Interviewer: What surface of the target does this binder cover?

Designer: A largely helical, hydrophobic patch, edged with charged residues, on a bacterial ArsR family transcriptional regulator. The 88-residue minibinder lays two helices across it. All structures and effects on binding here are computed predictions, not measurements.

Interviewer: The target sequence is: MGTYQEGLGALGDPTRRAIFERLGRGPCAVGELAAELPVSRPAVSQHLKVLVRVGLVTCEAVGTRRVYRLDPQGVDALRTYFEHFWTQALTGFSQAVEAPPREDNDT

The starting binder, our first baseline, is: SKKEKLLLKVLIIILRVMPKIPVKNLEDYIKKITKEAELIDLFFEIQKAEEPDEEKVLKKIKKILSELSGVSEEDIDEAIKAAMKAVN

Structure prediction before any mutation:
């Protein structure tokens, strides 16, 4: 099971995307996320758990609070996967356009 | 097929718009990541659908791309027009 496929799946939820995007502005605790987004505290916690599990977010203790931040390695891995996805799609398109005509032309 | 033509249209739209996205800071970069995720999810959704609705798909694409910094509605409309002409 590839971590970048799990990362893509994790960003399929609009609420989880909003949390992920907010972390792009800097690290944040659960309470701050729940205050800034229309998302309950338990829901924020569940979404963060998913983001940590797939490697897009890390958690660290700062005093008595847990602070969540983007994981640069996980985000870079996801970006690399997206480049590969579009490259493969482009290659398929280019091959379809540039393939020599088949005389039987069964397609 | 109708589905293959739609997937091709979607690919053309994305390929014309994606190189125009500037990334000036981390926030813009992360926004680009989430929108790319949405576009890939849409691509898979079309592949799984028995009869994908082209109008609905194009509407979703326009919405997703319009949320990106540095991408104008004119850029998106031009990409859609190019895709429609190229496949039809």
């Amino acid at each position: 099971m590839g971590t970048y496929q799990e990362g893509l799946g994790a960003l399929g939820d609009p609420t989880r995307r909003a949390i992920f995007e907010r972390l792009g502005r800097g690290p944040c605790a659960v309470g701050e996320l729940a205050a800034e987004l229309p998302v309950s505290r338990p829901a924020v916690s569940q979404h963060l758990k998913v983001l940590v599990r797939v490697g897009l977010v890390t958690c660290e203790a700062v005093g008595t609070r847990r602070v969540y931040r983007l994981d640069p390695q996980g985000v870079d891995a996801l970006r690399t996967y997206f480049e590969h996805f579009w490259t493969q799609a482009l290659t398929g398109f280019s091959q379809a356009v540039e393939a020599p005509p088949r005389e039987d032309n069964d397609t | 097929s109708k589905k293959e033509k739609l997937l091709l249209k979607v690919l053309i739209i994305i390929l014309r718009v994606m190189p125009k996205i500037p990334v000036k800071n981390l926030e813009d970069y992360i926004k680009k990541i989430t929108k790319e995720a949405e576009l890939i999810d849409l691509f898979f959704e079309i592949q799984k659908a028995e009869e994908p609705d082209e109008e609905k798909v194009l509407k979703k694409i326009k919405k997703i791309l319009s949320e990106l910094s540095g991408v104008s509605e004119e850029d998106i409309d031009e990409a859609i027009k190019a895709a429609m002409k190229a496949v039809n």

Take L to F at position 11, K to I at 31, E to K at 36 and E to L at 38. The old residues touch target W86, A89, E21, F82 and R17. Is this mutant worth pursuing?

Designer: No, it is predicted to bind far worse, with no reliable placement. Losing binder E38's salt bridge to target R17 may contribute.

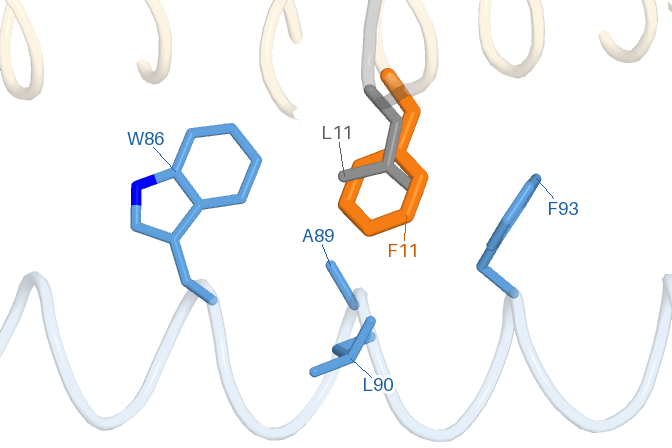
L to F at position 11 near target W86 and A89, with the old side chain gray, the new orange and target residues blue. In every panel, a dashed line is a polar contact in that particular model; the text goes by what most predictions agree on, which may be fewer bonds.

Interviewer: Now L to F at position 11, I to F at 30, I to Y at 33 and F to W at 43. The originals meet target W86, F20 and F85, among others, with binder I33 only grazing the surface. Should I expect a boost?

Designer: No, expect a steep decline. The binding mode becomes uncertain, perhaps because four larger side chains crowd the interface.

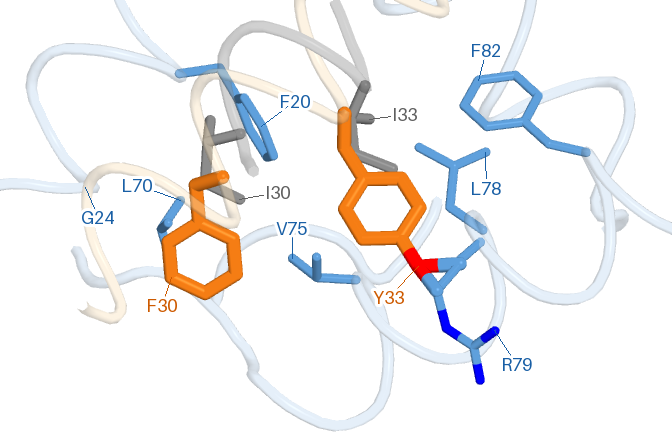
I to F at position 30 and I to Y at 33, near target F20, L70 and F82.

Interviewer: Binder V71 sits in a loop without lasting target contact. Tighter or looser after V to I at position 71?

Designer: Neither, really, in the prediction. Isoleucine also stays off the target. Binder F44 loses contact with target L8 at no apparent cost, and the baseline stays.

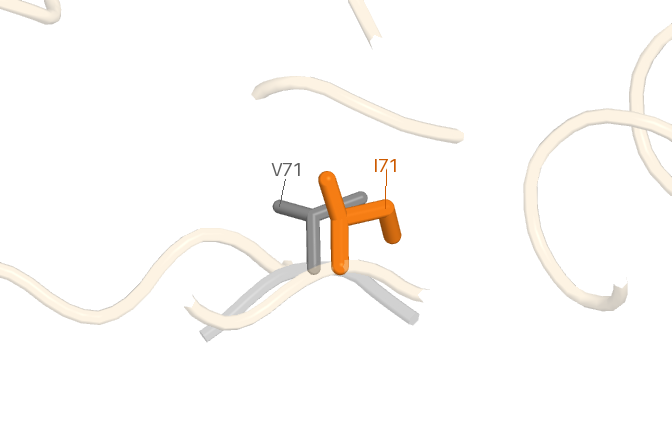
V to I at position 71, with no target residue close enough to draw.

Interviewer: In the binder's second helix, E27 rests against target R25. Is E to K at position 27 worth pursuing?

Designer: No, predicted binding is worse and the placement doubtful. Lysine probably repels the positive arginine that glutamate complements.

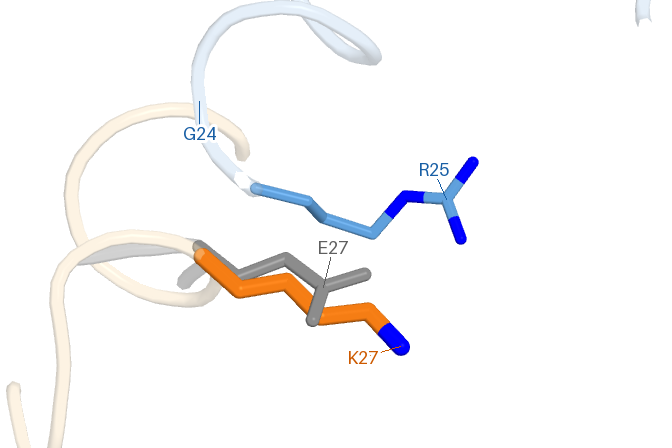
E to K at position 27, beside target G24 and R25.

Interviewer: Consider I to W at position 14, L to K at 26, I to V at 30 and T to K at 34. The originals touch target W86, G24, L70 and F20, and the threonine hydrogen-bonds to target E21. Should binding improve?

Designer: No, expect a large drop, with no dependable arrangement. Putting lysines where uncharged residues nestle may be costly, though no change is isolated.

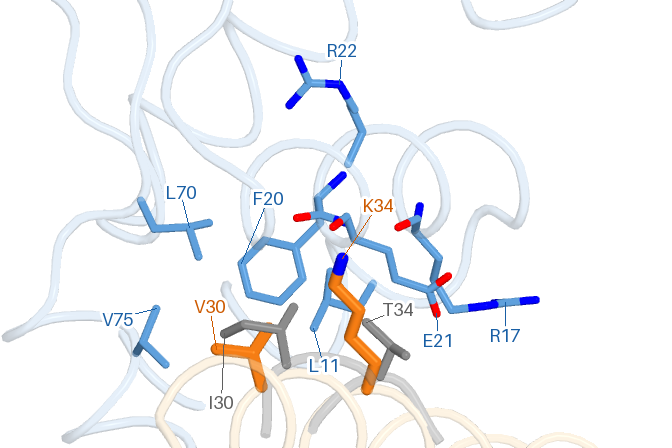
I to V at position 30 and T to K at 34, overlaid on the baseline pose near target F20 and E21.

Interviewer: Binder Y29 lies against target R79 and hydrogen-bonds to it. Tighter or looser after Y to W at position 29?

Designer: Much looser, by prediction, and the docking is unclear. Tryptophan's broader ring, which lacks the hydroxyl, may fit poorly beside the arginine.

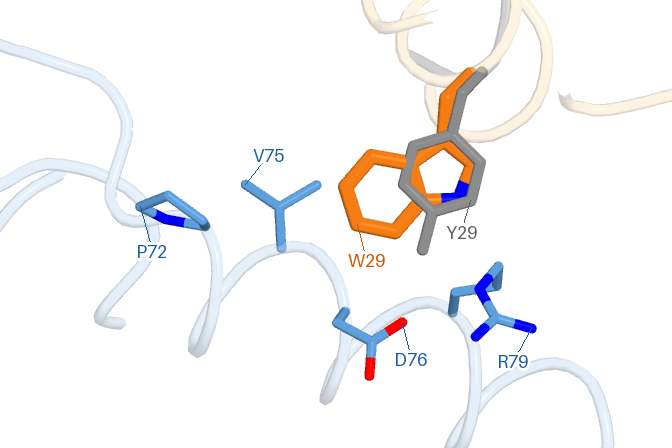
Y to W at position 29, near target V75 and R79.

Interviewer: Binder E36 leans on target F82. Is E to R at position 36 worth pursuing?

Designer: No, computed binding is far worse. Added length or reversed charge could be responsible, but there are no trustworthy new contacts to say which.

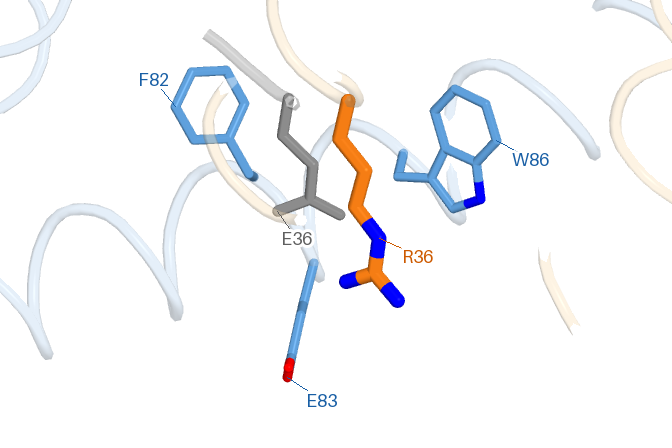
E to R at position 36, near target F82, E83 and W86.

Interviewer: Next, I to V at position 14, I to E at 33, L to I at 39 and F to I at 44. Binder I33 skims a mostly hydrophobic patch, and the others touch target W86, L8 and F85. Should I expect a boost?

Designer: No, expect a sharp decline, without a clear binding mode. A charge near target F20 and F82 is one plausible cause, and smaller side chains are another.

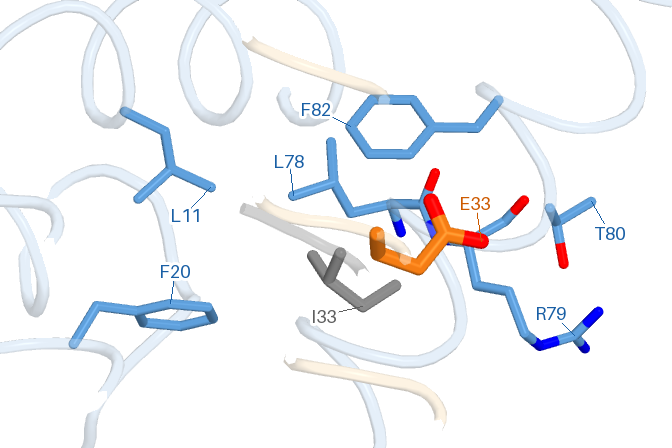
I to E at position 33, overlaid on the baseline pose near target F20, R79 and F82.

Interviewer: Try L to W at position 11, I to V at 14, E to Y at 36 and F to Y at 43. The originals cover target F82, F85, W86 and A89. Tighter or looser?

Designer: Far looser as modelled, with no convincing placement. This aromatic stretch may lack room for extra rings.

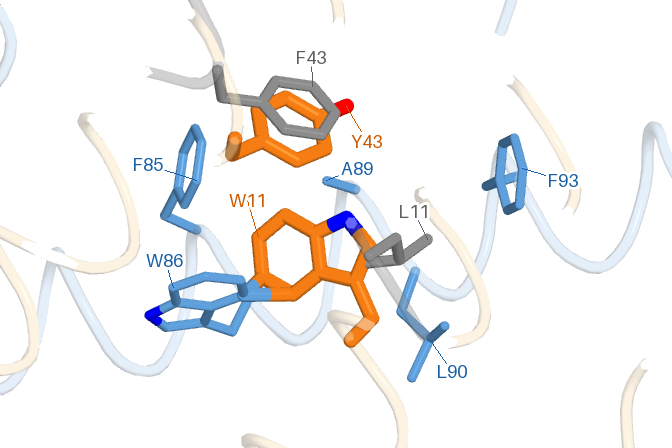
L to W at position 11 and F to Y at 43, near target F85, W86 and F93.

Interviewer: What about K to Y at position 31, I to Y at 33, T to R at 34 and I to M at 40? Binder K31 and T34 meet target E21, binder I33 makes glancing contacts, and binder I40 sits among target L8, F82, F85 and W86. Worth pursuing?

Designer: No, it is predicted to bind much more weakly, in an uncertain position. Longer side chains may keep the second helix from seating.

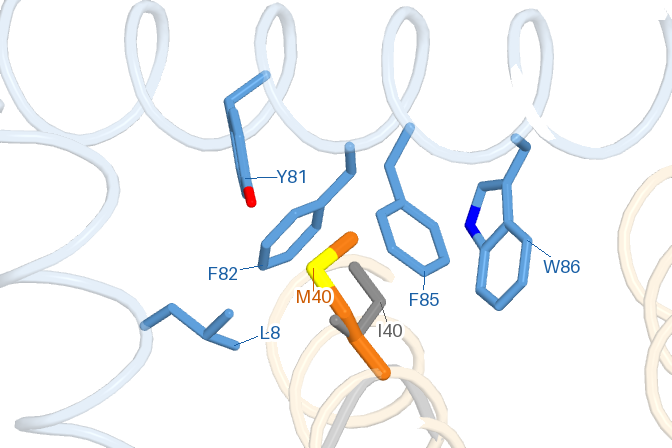
I to M at position 40, overlaid on the baseline pose near target L8, F82, F85 and W86.

Interviewer: Binder I33 only brushes target L11, F20, L78, R79 and F82. Should I expect I to L at position 33 to boost binding?

Designer: Yes, a large boost is predicted, and this becomes the baseline. Leucine settles against target R79 and F82. Binder L26 gains target L70, while binder F44 loses target L8. Leucine is the same size as isoleucine but branches farther from the backbone, which probably suits both the pocket and the helix.

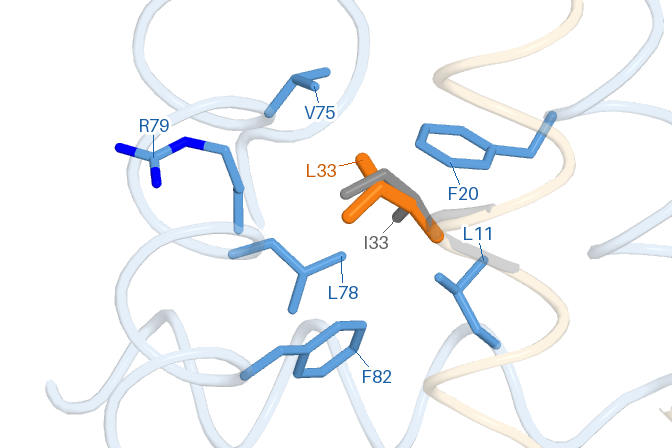
I to L at position 33, near target F20, R79 and F82.

Interviewer: In the binder's first helix, I14 touches target W86. Tighter or looser after I to R at position 14?

Designer: Much tighter in the prediction, so it joins the baseline. Arginine keeps that contact. Binder L33 gains target F20 and binder F43 gains target W86, while first-helix contacts with target A89 and L90 are lost. A positive group against the tryptophan ring could be favorable, though the contacts don't establish that.

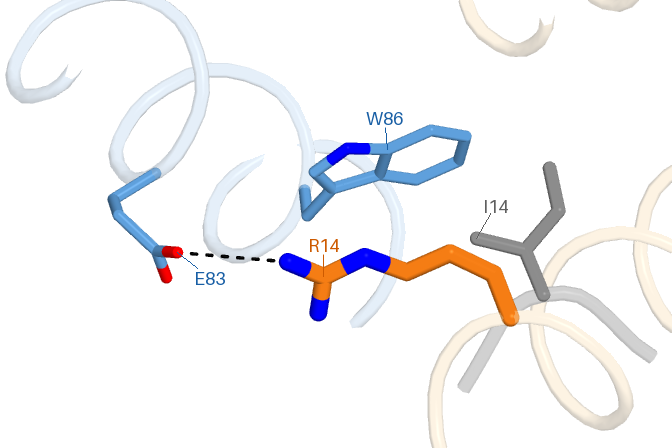
I to R at position 14, near target E83 and W86.

Interviewer: Now R to F at position 14, E to W at 36, A to M at 37 and E to Q at 38. The originals touch target L11, F82 and W86, with a hydrogen bond to that tryptophan and a salt bridge to target R17. Worth pursuing?

Designer: No, modelled binding is far worse, with no settled placement. Removing both polar links while crowding the alanine's small space may explain it.

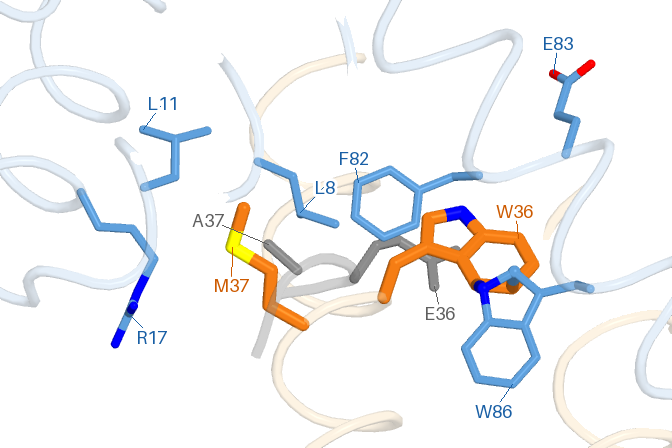
A to M at position 37 and E to W at 36, near target L11, F82 and W86.

Interviewer: Take K to I at position 31, D to L at 41, F to K at 44 and L to K at 68. Binder K31 forms a salt bridge with target E21, the aspartate grazes target L8 and G12, the phenylalanine touches target L8 and F85, and the loop leucine has no stable partner. Should I expect a boost?

Designer: Yes, a boost is predicted, and all four enter the baseline. Binder I31 still touches target E21, while binder K68 takes over the salt bridge. Binder L41 rests on target L8, and binder K44 retains both neighbors. Adding hydrophobic contact while keeping a charge pair may help, but no single change can take the credit.

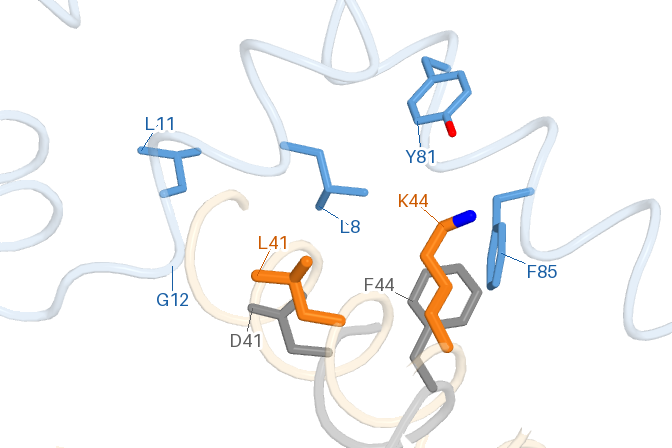
F to K at position 44 and D to L at 41, near target L8, G12 and F85.

Interviewer: Consider R to L at position 14, I to A at 40, L to K at 41 and F to Y at 43. The originals cover target L8, F82, F85, W86 and A89. Tighter or looser?

Designer: Far looser, as computed. Positions 14 and 43 keep their partners, but 40 and 41 both lose target L8. Thinner packing there is a likely cause, and losing the arginine may add to it.

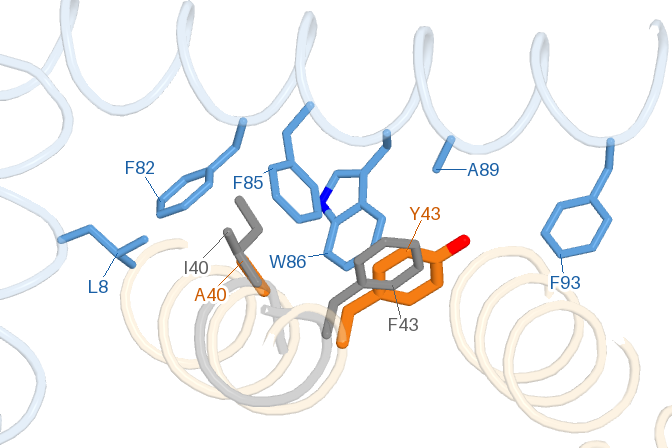
I to A at position 40 and F to Y at 43, near target L8, F85 and W86.

Interviewer: How about E to W at position 27, I to L at 30, T to M at 34 and E to D at 36? In order, the originals form a salt bridge with target R25, touch target F20, E21 and L70, hydrogen-bond to target E21, and hydrogen-bond to target W86. Worth pursuing?

Designer: No, predicted binding is much worse. Aspartate keeps the bond to target W86, but the salt bridge goes, as do hydrogen bonds to target E21 and G24. Binder L26 and I31 also lose contacts, suggesting this end of the helix sits less well.

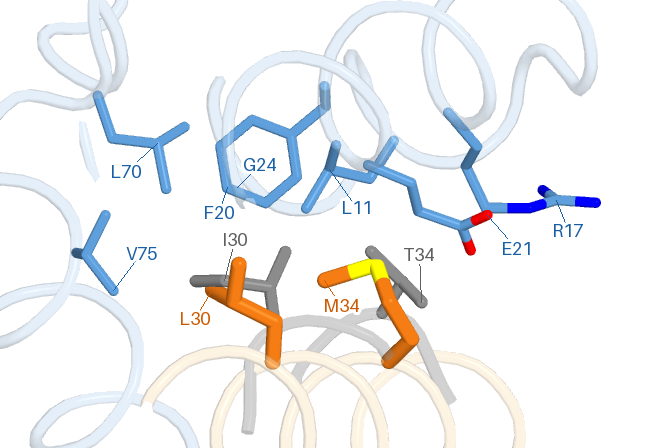
T to M at position 34 and I to L at 30, near target F20, E21 and L70.

Interviewer: Binder L8 touches target F93. Should L to V at position 8 boost binding?

Designer: No, expect essentially no change, so the baseline stays. Valine still reaches that ring, which seems sufficient, and binder L11 trades target L90 for A89.

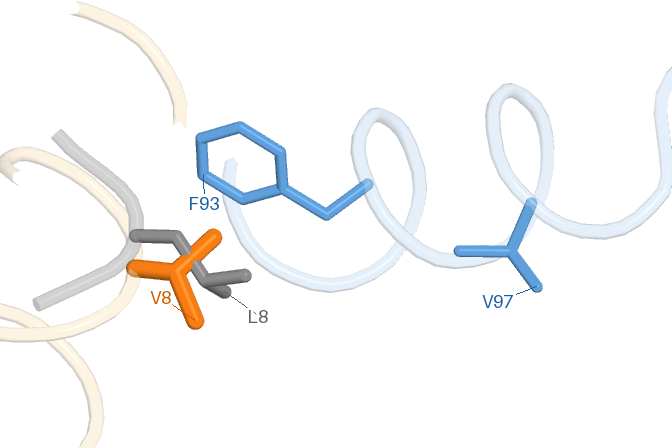
L to V at position 8, near target F93 and V97.

Interviewer: Which design comes out best?

Designer: The one carrying R14, I31, L33, L41, K44 and K68. It is predicted to bind far better than the start, with a confidently modelled interface. Its sequence is: SKKEKLLLKVLIIRLRVMPKIPVKNLEDYIIKLTKEAELILLFKEIQKAEEPDEEKVLKKIKKILSEKSGVSEEDIDEAIKAAMKAVN

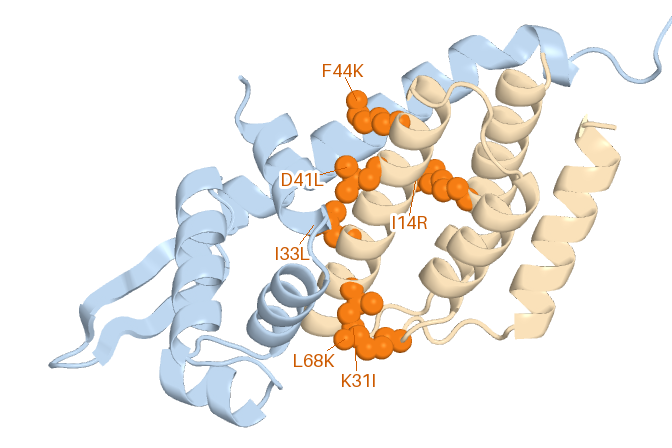
The final complex, with the target pale blue, the binder pale orange and side chains that differ from the start as orange spheres.

Interviewer: So what does this target want from a binder?

Designer: The predictions favor a closely fitted second helix, with I30, L33, A37, I40, L41 and F43 covering the hydrophobic surface around target L8, F20, F82, F85 and W86. Leucine at binder position 33 and arginine at 14, on the first helix, have the clearest support, since each helps as a single change.

They also favor matched polar partners: binder E27 with target R25, binder E38 with target R17, binder E36 with target W86, and binder T34 and K68 with target E21. Binder positions 8 and 71 tolerate a conservative swap.

They argue against lysine at 27, tryptophan at 29 and arginine at 36. With less certainty, because the changes come in groups, they also discourage adding bulky rings across the interface, putting charge at 33 or 34, and shrinking the side chain at 40.